# Building an antibody interface on a thioredoxin family protein

The target is a thioredoxin family protein from Bacillota, possibly one domain of a longer chain. The binder is an antibody Fv, a VH and VL pair.

Target sequence: MSFFSFGKKKNTETEQEANTPAANAGHAIASVKILGSGCASCNQLEKATKEALQERGLSVEIEHVRDFADISAYGVMSTPALVVNETVLSFGKVLKKKDVLALLETFAGTAGQ

Starting VH and VL: VH: EVQLQESGPSLVKPSQTLSLTCSVTGDSITSDFWSWIRKFPGNKLEYMGYIDYFGRTYYHPSLKSRISITRDTSKNQHYLQLSSVTTEDTATYYCANLLKGYWGEGTLVTVSA VL: DIVLTQSPATLSVTPGDSVSLSCRASQSIDGVLHWYQQKSHESPRLLIKYATQSVSGIPSRFSGSGSGTDFTLSINSVETEDFGMYFCQQAYGENITFGGGTKLEIK

Here is the predicted structure of the unmutated complex.
């Protein structure tokens, strides 16, 4: 019997929800996306966003949207961008954790309006 | 349809503060990012800065000590102030939504003694 | 800041000619490059977004190509209404910048 080397598999393929009309009435953060080609700035924003979500105790997975046609469908012409519940909260900026926390707190407080 | 219109004085004396208004119709200024750009004689464009969804601002570093962008959400207007102007600040000033590619008509401001 | 160098500075053509305008970035901006047209006494008009994507209401004779550092705006069969200034704009980094422009003029 041959020895098998066995790594962890994560089958986490998730259908992308870009181009779906935004349902932004809720206060609960249900989706988080980073729009950008995977540049250094995009990775910095993703890291800051992950840290901010962790500090708020949220387990929402971050989706990184890299295809420019999909990015453009959000009406965004600058990268990187942060999208929460299909609402663009920031673009053209590399935010630090503190800035992302402020945006998330403001979004949660105004999401129903 | 979204329309942007710049207004303000066409002549400003050196050392004074240039003050311009951008009036927006067809969209809410709280739903997007709004920018100021200027075009110098000789067709050079310079990005000046923006104001975001939440009233946070970004300023080009070369202008940071002299520029202020503010808004009045009840009038659906945003404003540019540029202090301590010199003849080098003579330009056509535009307000714009660079995310969607909308520009105002532009207003020529001449700085002259 | 990311510097965008447009060439040529001036391009003289006859209506019906096909032309290409160049924009070169000082570092990679992936595909976050937009093209604008500005005619005399008008505000800039967005022609192409994200280097290659069409914009509603823009004639199909305008097209864009390129990625990374080298970008091209192509105009197939220039019309008299196309004469004016053309600017590229990068929005990859925090400091949005514009190219110096190419003037398209009648020969």
């Amino acid at each position: 019997m041959s020895f098998f080397s066995f790594g962890k598999k994560k089958n986490t393929e998730t259908e992308q929800e870009a181009n779906t009309p935004a349902a932004n009435a809720g206060h609960a953060i249900a989706s988080v996306k980073i729009l950008g080609s995977g540049c250094a700035s995009c990775n910095q924003l993703e890291k800051a966003t992950k840290e901010a979500l962790q500090e708020r105790g949220l387990s929402v997975e971050i989706e990184h949207v890299r295809d420019f046609a999909d990015i453009s469908a959000y009406g965004v012409m600058s990268t990187p961008a942060l999208v929460v519940n299909e609402t663009v909260l920031s673009f053209g900026k590399v935010l630090k954790k503190k800035d992302v926390l402020a945006l998330l707190e403001t979004f949660a407080g105004t999401a129903g309006q | 349809e979204v329309q942007l219109q710049e207004s303000g004085p066409s002549l400003v004396k050196p050392s004074q503060t240039l003050s311009l208004t951008c009036s927006v119709t067809g969209d809410s200024i709280t739903s997007d990012f709004w920018s100021w750009i200027r075009k110098f004689p000789g067709n050079k464009l310079e990005y000046m800065g923006y104001i975001d969804y939440f009233g946070r601002t970004y300023y080009h570093p070369s202008l940071k000590s002299r520029i202020s962008i503010t808004r009045d959400t009840s009038k659906n207007q945003h404003y540019l102030q540029l202090s301590s102007v010199t003849t080098e600040d003579t330009a056509t000033y535009y307000c714009a939504n660079l995310l969607k590619g909308y520009w105002g008509e532009g207003t020529l401001v001449t700085v002259s003694a | 800041d990311i510097v965008l160098t447009q060439s040529p500075a001036t391009l003289s053509v006859t209506p019906g000619d096909s032309v290409s305008l160049s924009c070169r970035a000082s570092q990679s901006i992936d595909g976050v490059l937009h093209w604008y047209q500005q005619k005399s006494h008008e505000s800039p008009r967005l022609l192409i977004k994200y280097a290659t994507q069409s914009v509603s209401g823009i004639p199909s004779r305008f097209s864009g190509s390129g990625s990374g550092t080298d970008f091209t705006l192509s105009i197939n069969s220039v019309e008299t209404e196309d004469f004016g200034m053309y600017f590229c704009q990068q929005a990859y980094g925090e400091n949005i910048t514009f190219g110096g422009g190419t003037k398209l003029e009648i020969k």

Everything below about structure or binding was computed; nothing was measured. Residues are numbered sequentially along each chain as shown, not by an antibody scheme.

## The site

Many thioredoxin family proteins carry a CXXC motif, and this target has one at C39–C42. The modelled antibody sat beside it. VL covered the helix residues F68, I71 and S72 and the loop from G75 to T79, with M77 near the middle. VH lay along the strand T87–F91 and reached the helix around L103 and T106. K93 and V94, in the loop after the strand, lay within reach of both chains.

In each trial, one or two swaps were made to the baseline, meaning the best design up to that point.

## CDR-L2 and the two CDR3 loops

Trial 1 was VL Y50E, in CDR-L2. Y50 packed against target F68, I71, S72, V76 and M77, and its side chain hydrogen-bonded to the backbone of V76.

The swap was strongly disfavored by the calculation, and the baseline stayed. No trustworthy placement was found for E50. Probably the shorter, charged side chain could not replace a large aromatic one on this mostly nonpolar surface.

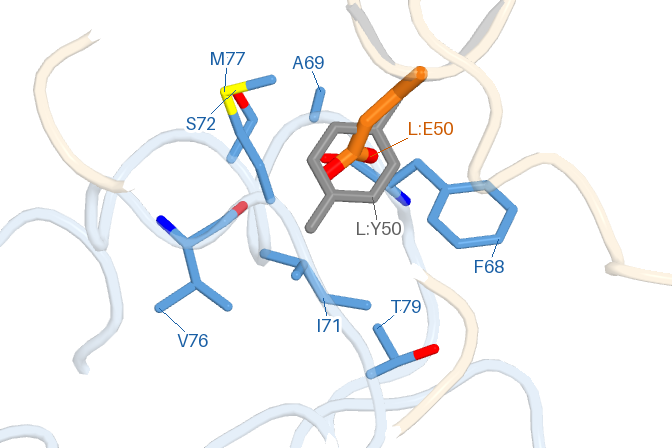
VL Y50E, with the variant laid onto the earlier design's pose: old side chain gray, new one orange, and target F68, A69, I71, S72, V76, M77 and T79 blue. In every panel, a dashed line is a polar contact in that particular model; only those that persist from model to model count as bonds in the text.

Trial 2 was VL E94V, in CDR-L3. E94 packed against target K93, and its side chain hydrogen-bonded to the backbone of target V94.

Computed binding was essentially unchanged, so the baseline was kept. The new valine packed against target G92 and K93. Its nonpolar contact may have roughly offset the lost hydrogen bond and the lost charge near a lysine.

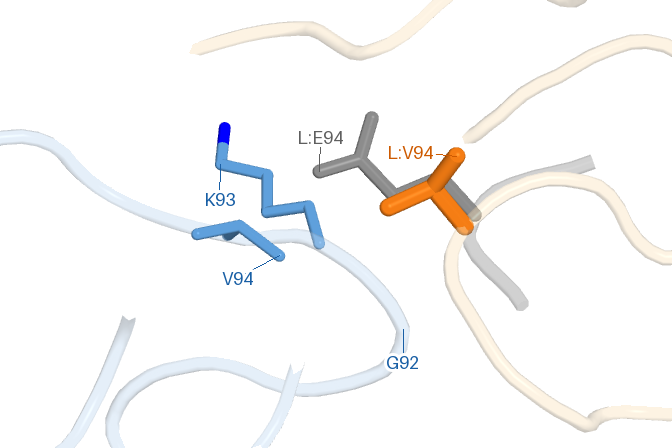
VL E94V, with the old binder laid onto the new pose, beside target G92, K93 and V94.

Trial 3 was VH L99T, in CDR-H3, where L99 packed against target F91.

The calculation barely separated the two designs, and the swap was not carried forward. T99 still packed against F91, which may be why the smaller, more polar side chain cost so little.

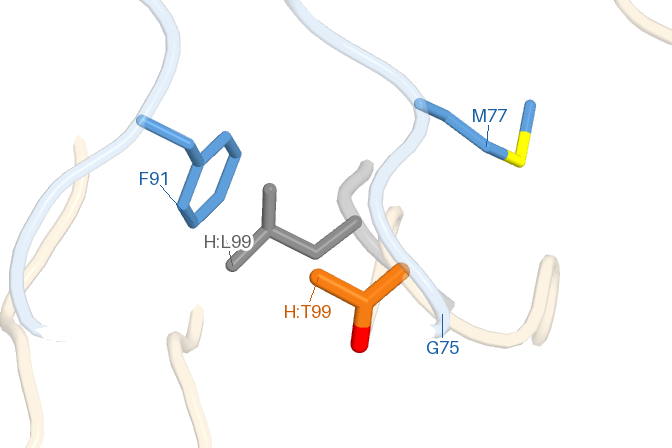
VH L99T, with target G75, M77 and F91.

Trial 4 was VL Y50S, made to the same starting design. It put a small hydroxyl side chain in place of the tyrosine that touched F68, I71, S72, V76 and M77.

Predicted binding was far worse, and the baseline held. The model gave no reliable placement for S50. Serine is uncharged, so charge alone is unlikely to explain the losses at this position; missing aromatic bulk is the likelier cause.

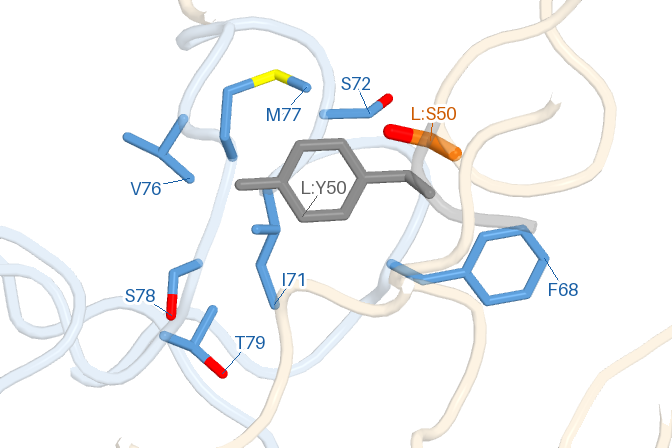
VL Y50S, with target F68, I71, S72, V76, M77, S78 and T79.

Trial 5 was VH L98S, in CDR-H3. L98 sat next to L99 but only grazed target M77.

This swap was predicted to bind better, and it became the new baseline. S98 itself made no more contact than L98 had. Around it, VH Y47 and L99 now packed against M77, and VL V32 against S78. In exchange, VH Y53 lost its hydrogen bond to the backbone of V88, L99 its packing on F91, and VL L46 its packing on M77. That mixed exchange does not clearly explain the gain.

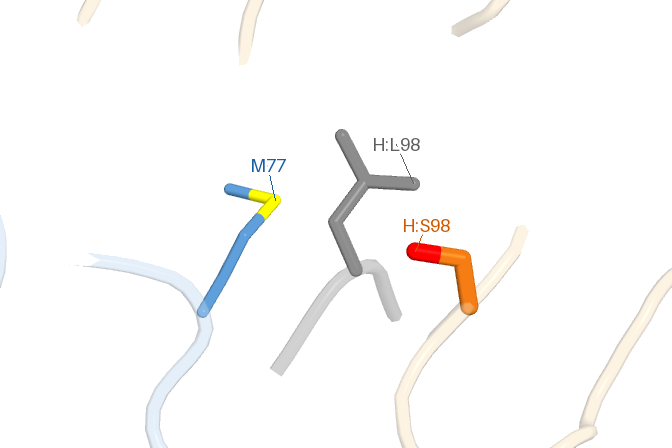
VH L98S, with the old binder laid onto the new pose, beside target M77.

Trial 6 was VL Y50K, made to the new baseline. There Y50 packed against F68, I71, S72 and V76, and its side chain hydrogen-bonded to the backbones of V76 and S78.

The calculation ranked it far worse, so the baseline was unchanged. K50 had no dependable modelled position. Lysine is long but lacks an aromatic ring, and its charge probably suits this patch poorly.

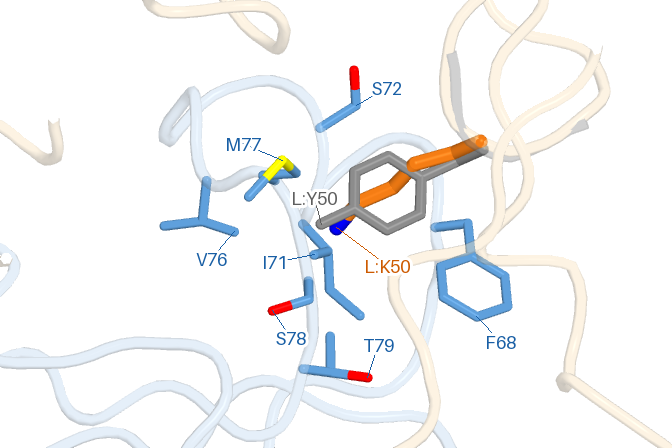
VL Y50K, with the variant laid onto the earlier design's pose, beside target F68, I71, S72, V76, M77, S78 and T79.

## CDR-H2 along the strand and helix

Trial 7 paired VH Y53T with VH R56Y. In the baseline, Y53 had no lasting target contact, and R56 only brushed K93 and L103.

The pair ranked about level with the baseline and was not adopted. T53 also made no lasting contact, while Y56 packed against L103 and hydrogen-bonded to T106. Nearby, F54 gained F107, S98 gained F91 and L99 gained G75, but Y47 and L99 lost M77, and VL V32 lost S78. The gains and losses may have roughly cancelled.

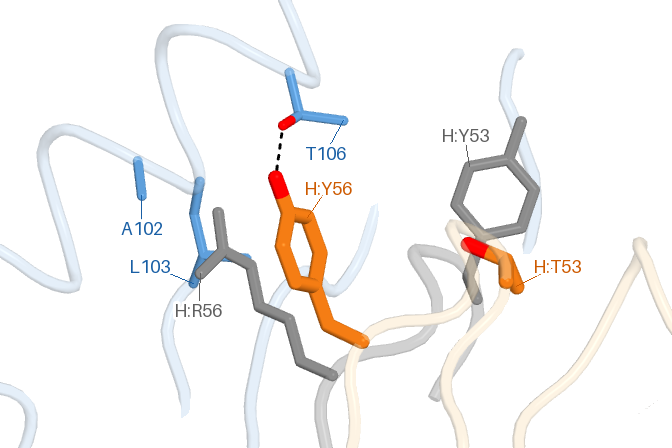
VH Y53T and R56Y, with the old binder laid onto the new pose, beside target A102, L103 and T106.

Trial 8 was VH Y50S. This tyrosine, not to be confused with VL Y50, packed against target M77 and F91.

Computed binding went down, and the baseline stayed. S50 made no lasting contact, and the whole pose shifted. R56 picked up L103 and Y58 picked up K93, but Y47 lost M77, VL V32 lost S78, and VL Y50 lost its hydrogen bond to the S78 backbone. Serine was probably too small to fill the tyrosine's place.

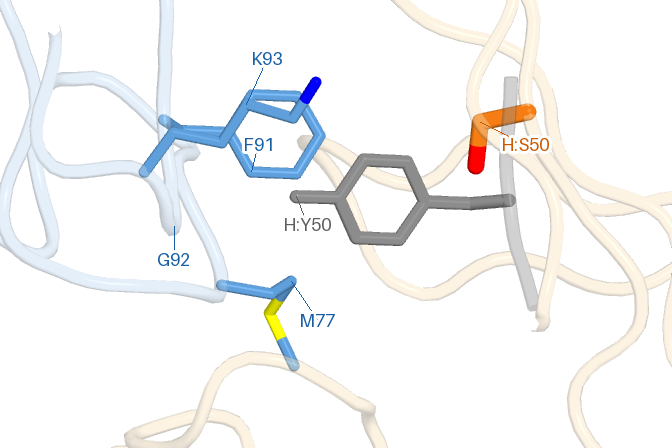
VH Y50S, with target M77, F91, G92 and K93.

Trial 9 combined VH Y53F with VL G31D, in CDR-L1. Y53 still lacked a lasting contact, and G31 only skimmed target F68.

The pair was disfavored by the calculation and was dropped. F53 did pack against T87 and F107, and D31 against F68. But the pose shifted: VL D30 lost its hydrogen bond to S37, and Q53 its packing on S72. Those losses may have outweighed the new contacts, though the trial cannot say which swap was responsible.

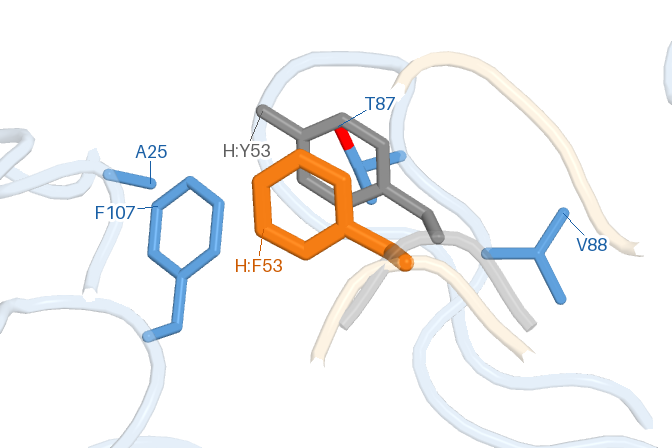
VH Y53F, with the old binder laid onto the new pose, beside target A25, T87, V88 and F107.

## CDR-L2, CDR-L1 and the tip of CDR-H3

Trial 10 was VL Q53Y, in CDR-L2, where Q53 packed against target F68, A69 and S72.

It was predicted to bind worse, leaving the baseline in place. Y53 kept F68 and A69 but not S72, and neighboring VL Y50 lost its packing on V76. The bulkier ring may have disturbed that more important tyrosine.

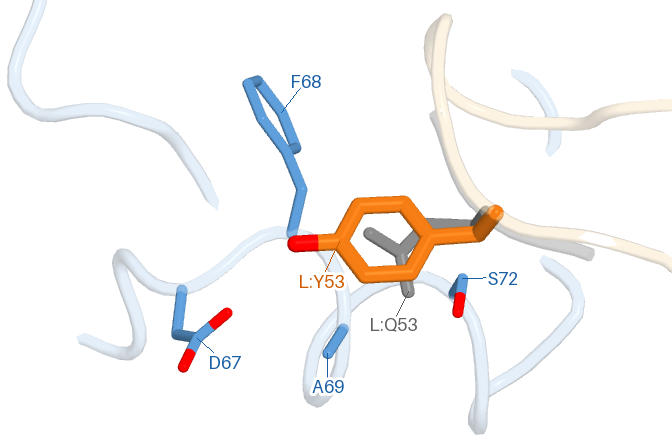
VL Q53Y, with target D67, F68, A69 and S72.

Trial 11 joined VH Y53E to VL G31Y. As before, Y53 had no lasting contact, and G31 was only just in reach of F68.

The drop in computed binding was large, and neither swap was kept. E53 came only lightly near target K8 and V88, while Y31 packed against F68. The pose also shifted, and VL Y50 and the backbone of A91 each gained a contact with S78. The listed contacts do not account for so large a loss, and the two swaps cannot be separated.

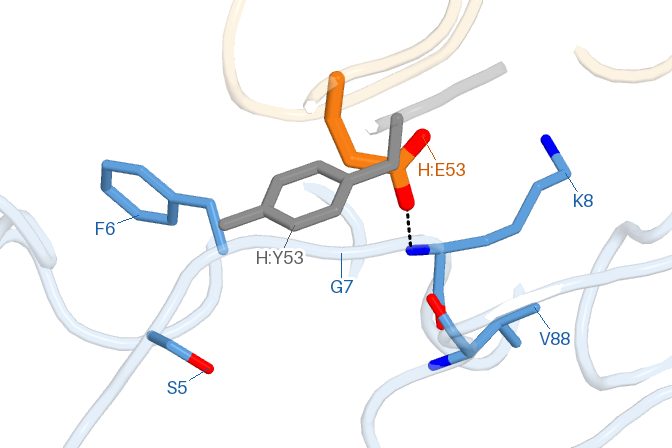
VH Y53E, with target S5, F6, G7, K8 and V88.

Trial 12 paired VH L99V with VL V32F. L99 packed against target V76 and M77, and V32 against F68 and S78.

The pair ranked worse, so the baseline carried on. V99 now packed only against G75. F32 spread over G36, S37, F68, I71 and T79, and several VH side chains gained contacts on the strand and helix. Against that, VL D30, H34 and Y50 lost hydrogen bonds to S37 and to the backbones of M77 and V76. Losing those polar contacts may have mattered more than the added packing.

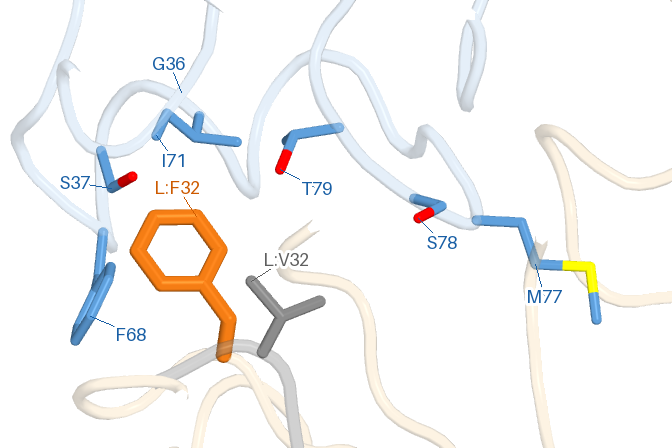
VL V32F, with target G36, S37, F68, I71, M77, S78 and T79.

## The center: CDR-L3, CDR-H2 and CDR-L1

Trial 13 was VL A91G, in CDR-L3, where A91 packed against target M77 and S78.

Computed binding went up, and the swap was carried forward. G91 formed a backbone-to-backbone hydrogen bond with T79. The pose shifted, with VH F33 gaining L89 and R56 gaining A102 and L103, while Y47 and L99 lost M77 and VL V32 lost S78. Removing a methyl group may have let the chains settle differently, though this is only an inference.

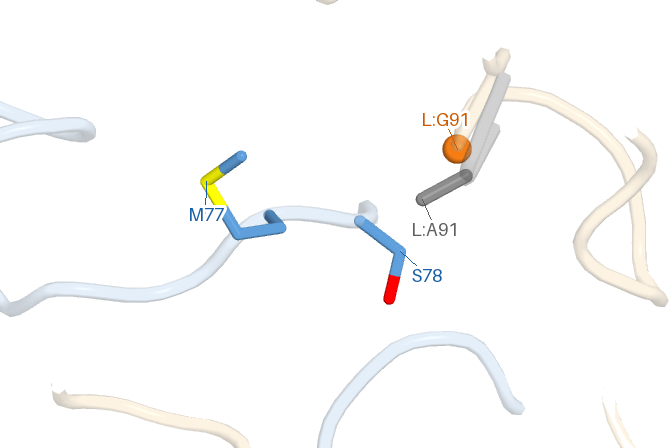
VL A91G, with the old binder laid onto the new pose, beside target M77 and S78.

Trial 14 paired VH Y50W with VH Y53M. In the new baseline, Y50 packed against F91 and its side chain hydrogen-bonded to the F91 backbone, while Y53 packed against T87.

The calculation ranked the pair worse, and the baseline stood. W50 and M53 kept the packing on F91 and T87, but the hydrogen bond to F91 was gone. The pose shifted as well, costing F33 its contacts with L89 and S90 and R56 its contact with A102. Retaining the packing alone evidently did not preserve the predicted binding.

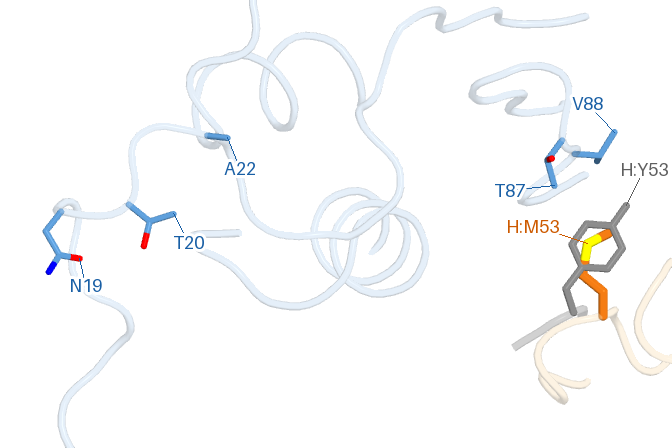
VH Y53M, with target N19, T20, A22, T87 and V88.

Trial 15 combined VL H34F, in CDR-L1, with VL V55L, in CDR-L2. H34 packed against target M77 and hydrogen-bonded to its backbone; V55 had no lasting target contact.

The pair was favored by the calculation and became the baseline. F34 still packed against M77, without the hydrogen bond, and L55 remained out of contact. Elsewhere, VL Q89 hydrogen-bonded to the M77 backbone, the backbone of VL G93 bonded to that of T79, and VH L99 packed against G75. Those contacts may have made up for the lost histidine bond, but credit cannot be divided between the two swaps.

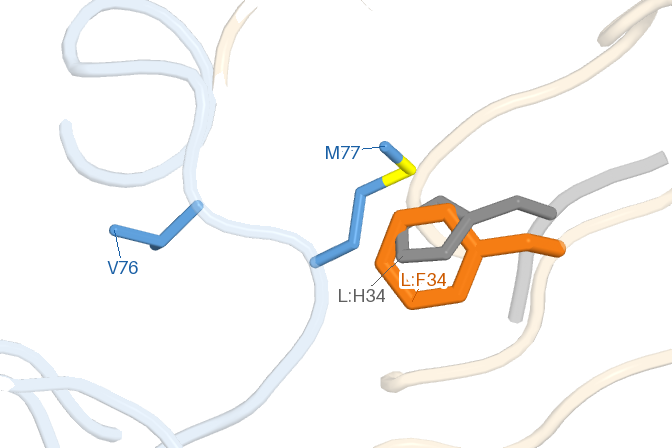
VL H34F, with target V76 and M77.

The overall best design therefore carried VH L98S together with VL A91G, H34F and V55L. It was predicted to bind far better than the starting design.

Final VH and VL: VH: EVQLQESGPSLVKPSQTLSLTCSVTGDSITSDFWSWIRKFPGNKLEYMGYIDYFGRTYYHPSLKSRISITRDTSKNQHYLQLSSVTTEDTATYYCANSLKGYWGEGTLVTVSA VL: DIVLTQSPATLSVTPGDSVSLSCRASQSIDGVLFWYQQKSHESPRLLIKYATQSLSGIPSRFSGSGSGTDFTLSINSVETEDFGMYFCQQGYGENITFGGGTKLEIK

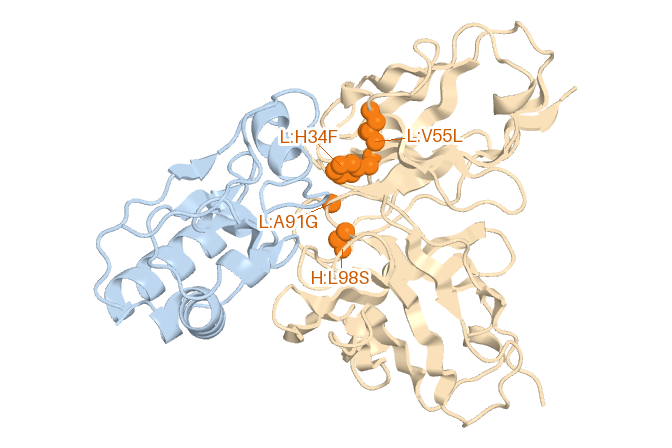
The whole final complex, with the target pale blue, the binder pale orange, and the side chains that differ from the start as orange spheres.

## What this target wants from a binder

The clearest lesson is VL position 50. The predictions favor a tyrosine there, against F68, I71 and S72 with a hydrogen bond to the V76 backbone. Glutamate, serine and lysine were all far worse, so avoid small or charged replacements.

VH position 50 also appears to favor tyrosine, which packs on F91 and bonds to its backbone. Serine alone was worse; tryptophan was worse too, but only alongside Y53M.

Near M77 and S78, the predictions favor glycine at VL 91 and serine at VH 98, so small residues can help even where they add little contact themselves. Phenylalanine at VL 34 suits M77 in the final model, but its benefit was never separated from V55L. At VL 53, glutamine is favored over a bulky tyrosine.

Other positions are more tolerant or less certain. VL E94V and VH L99T changed little in the starting design. Swaps at VH 53, VL 31 and VL 32 were only tried in pairs, so their individual effects remain open. Across the trials, an added contact was no guarantee of better predicted binding: what the predictions favor is keeping the central tyrosines and their hydrogen bonds in place.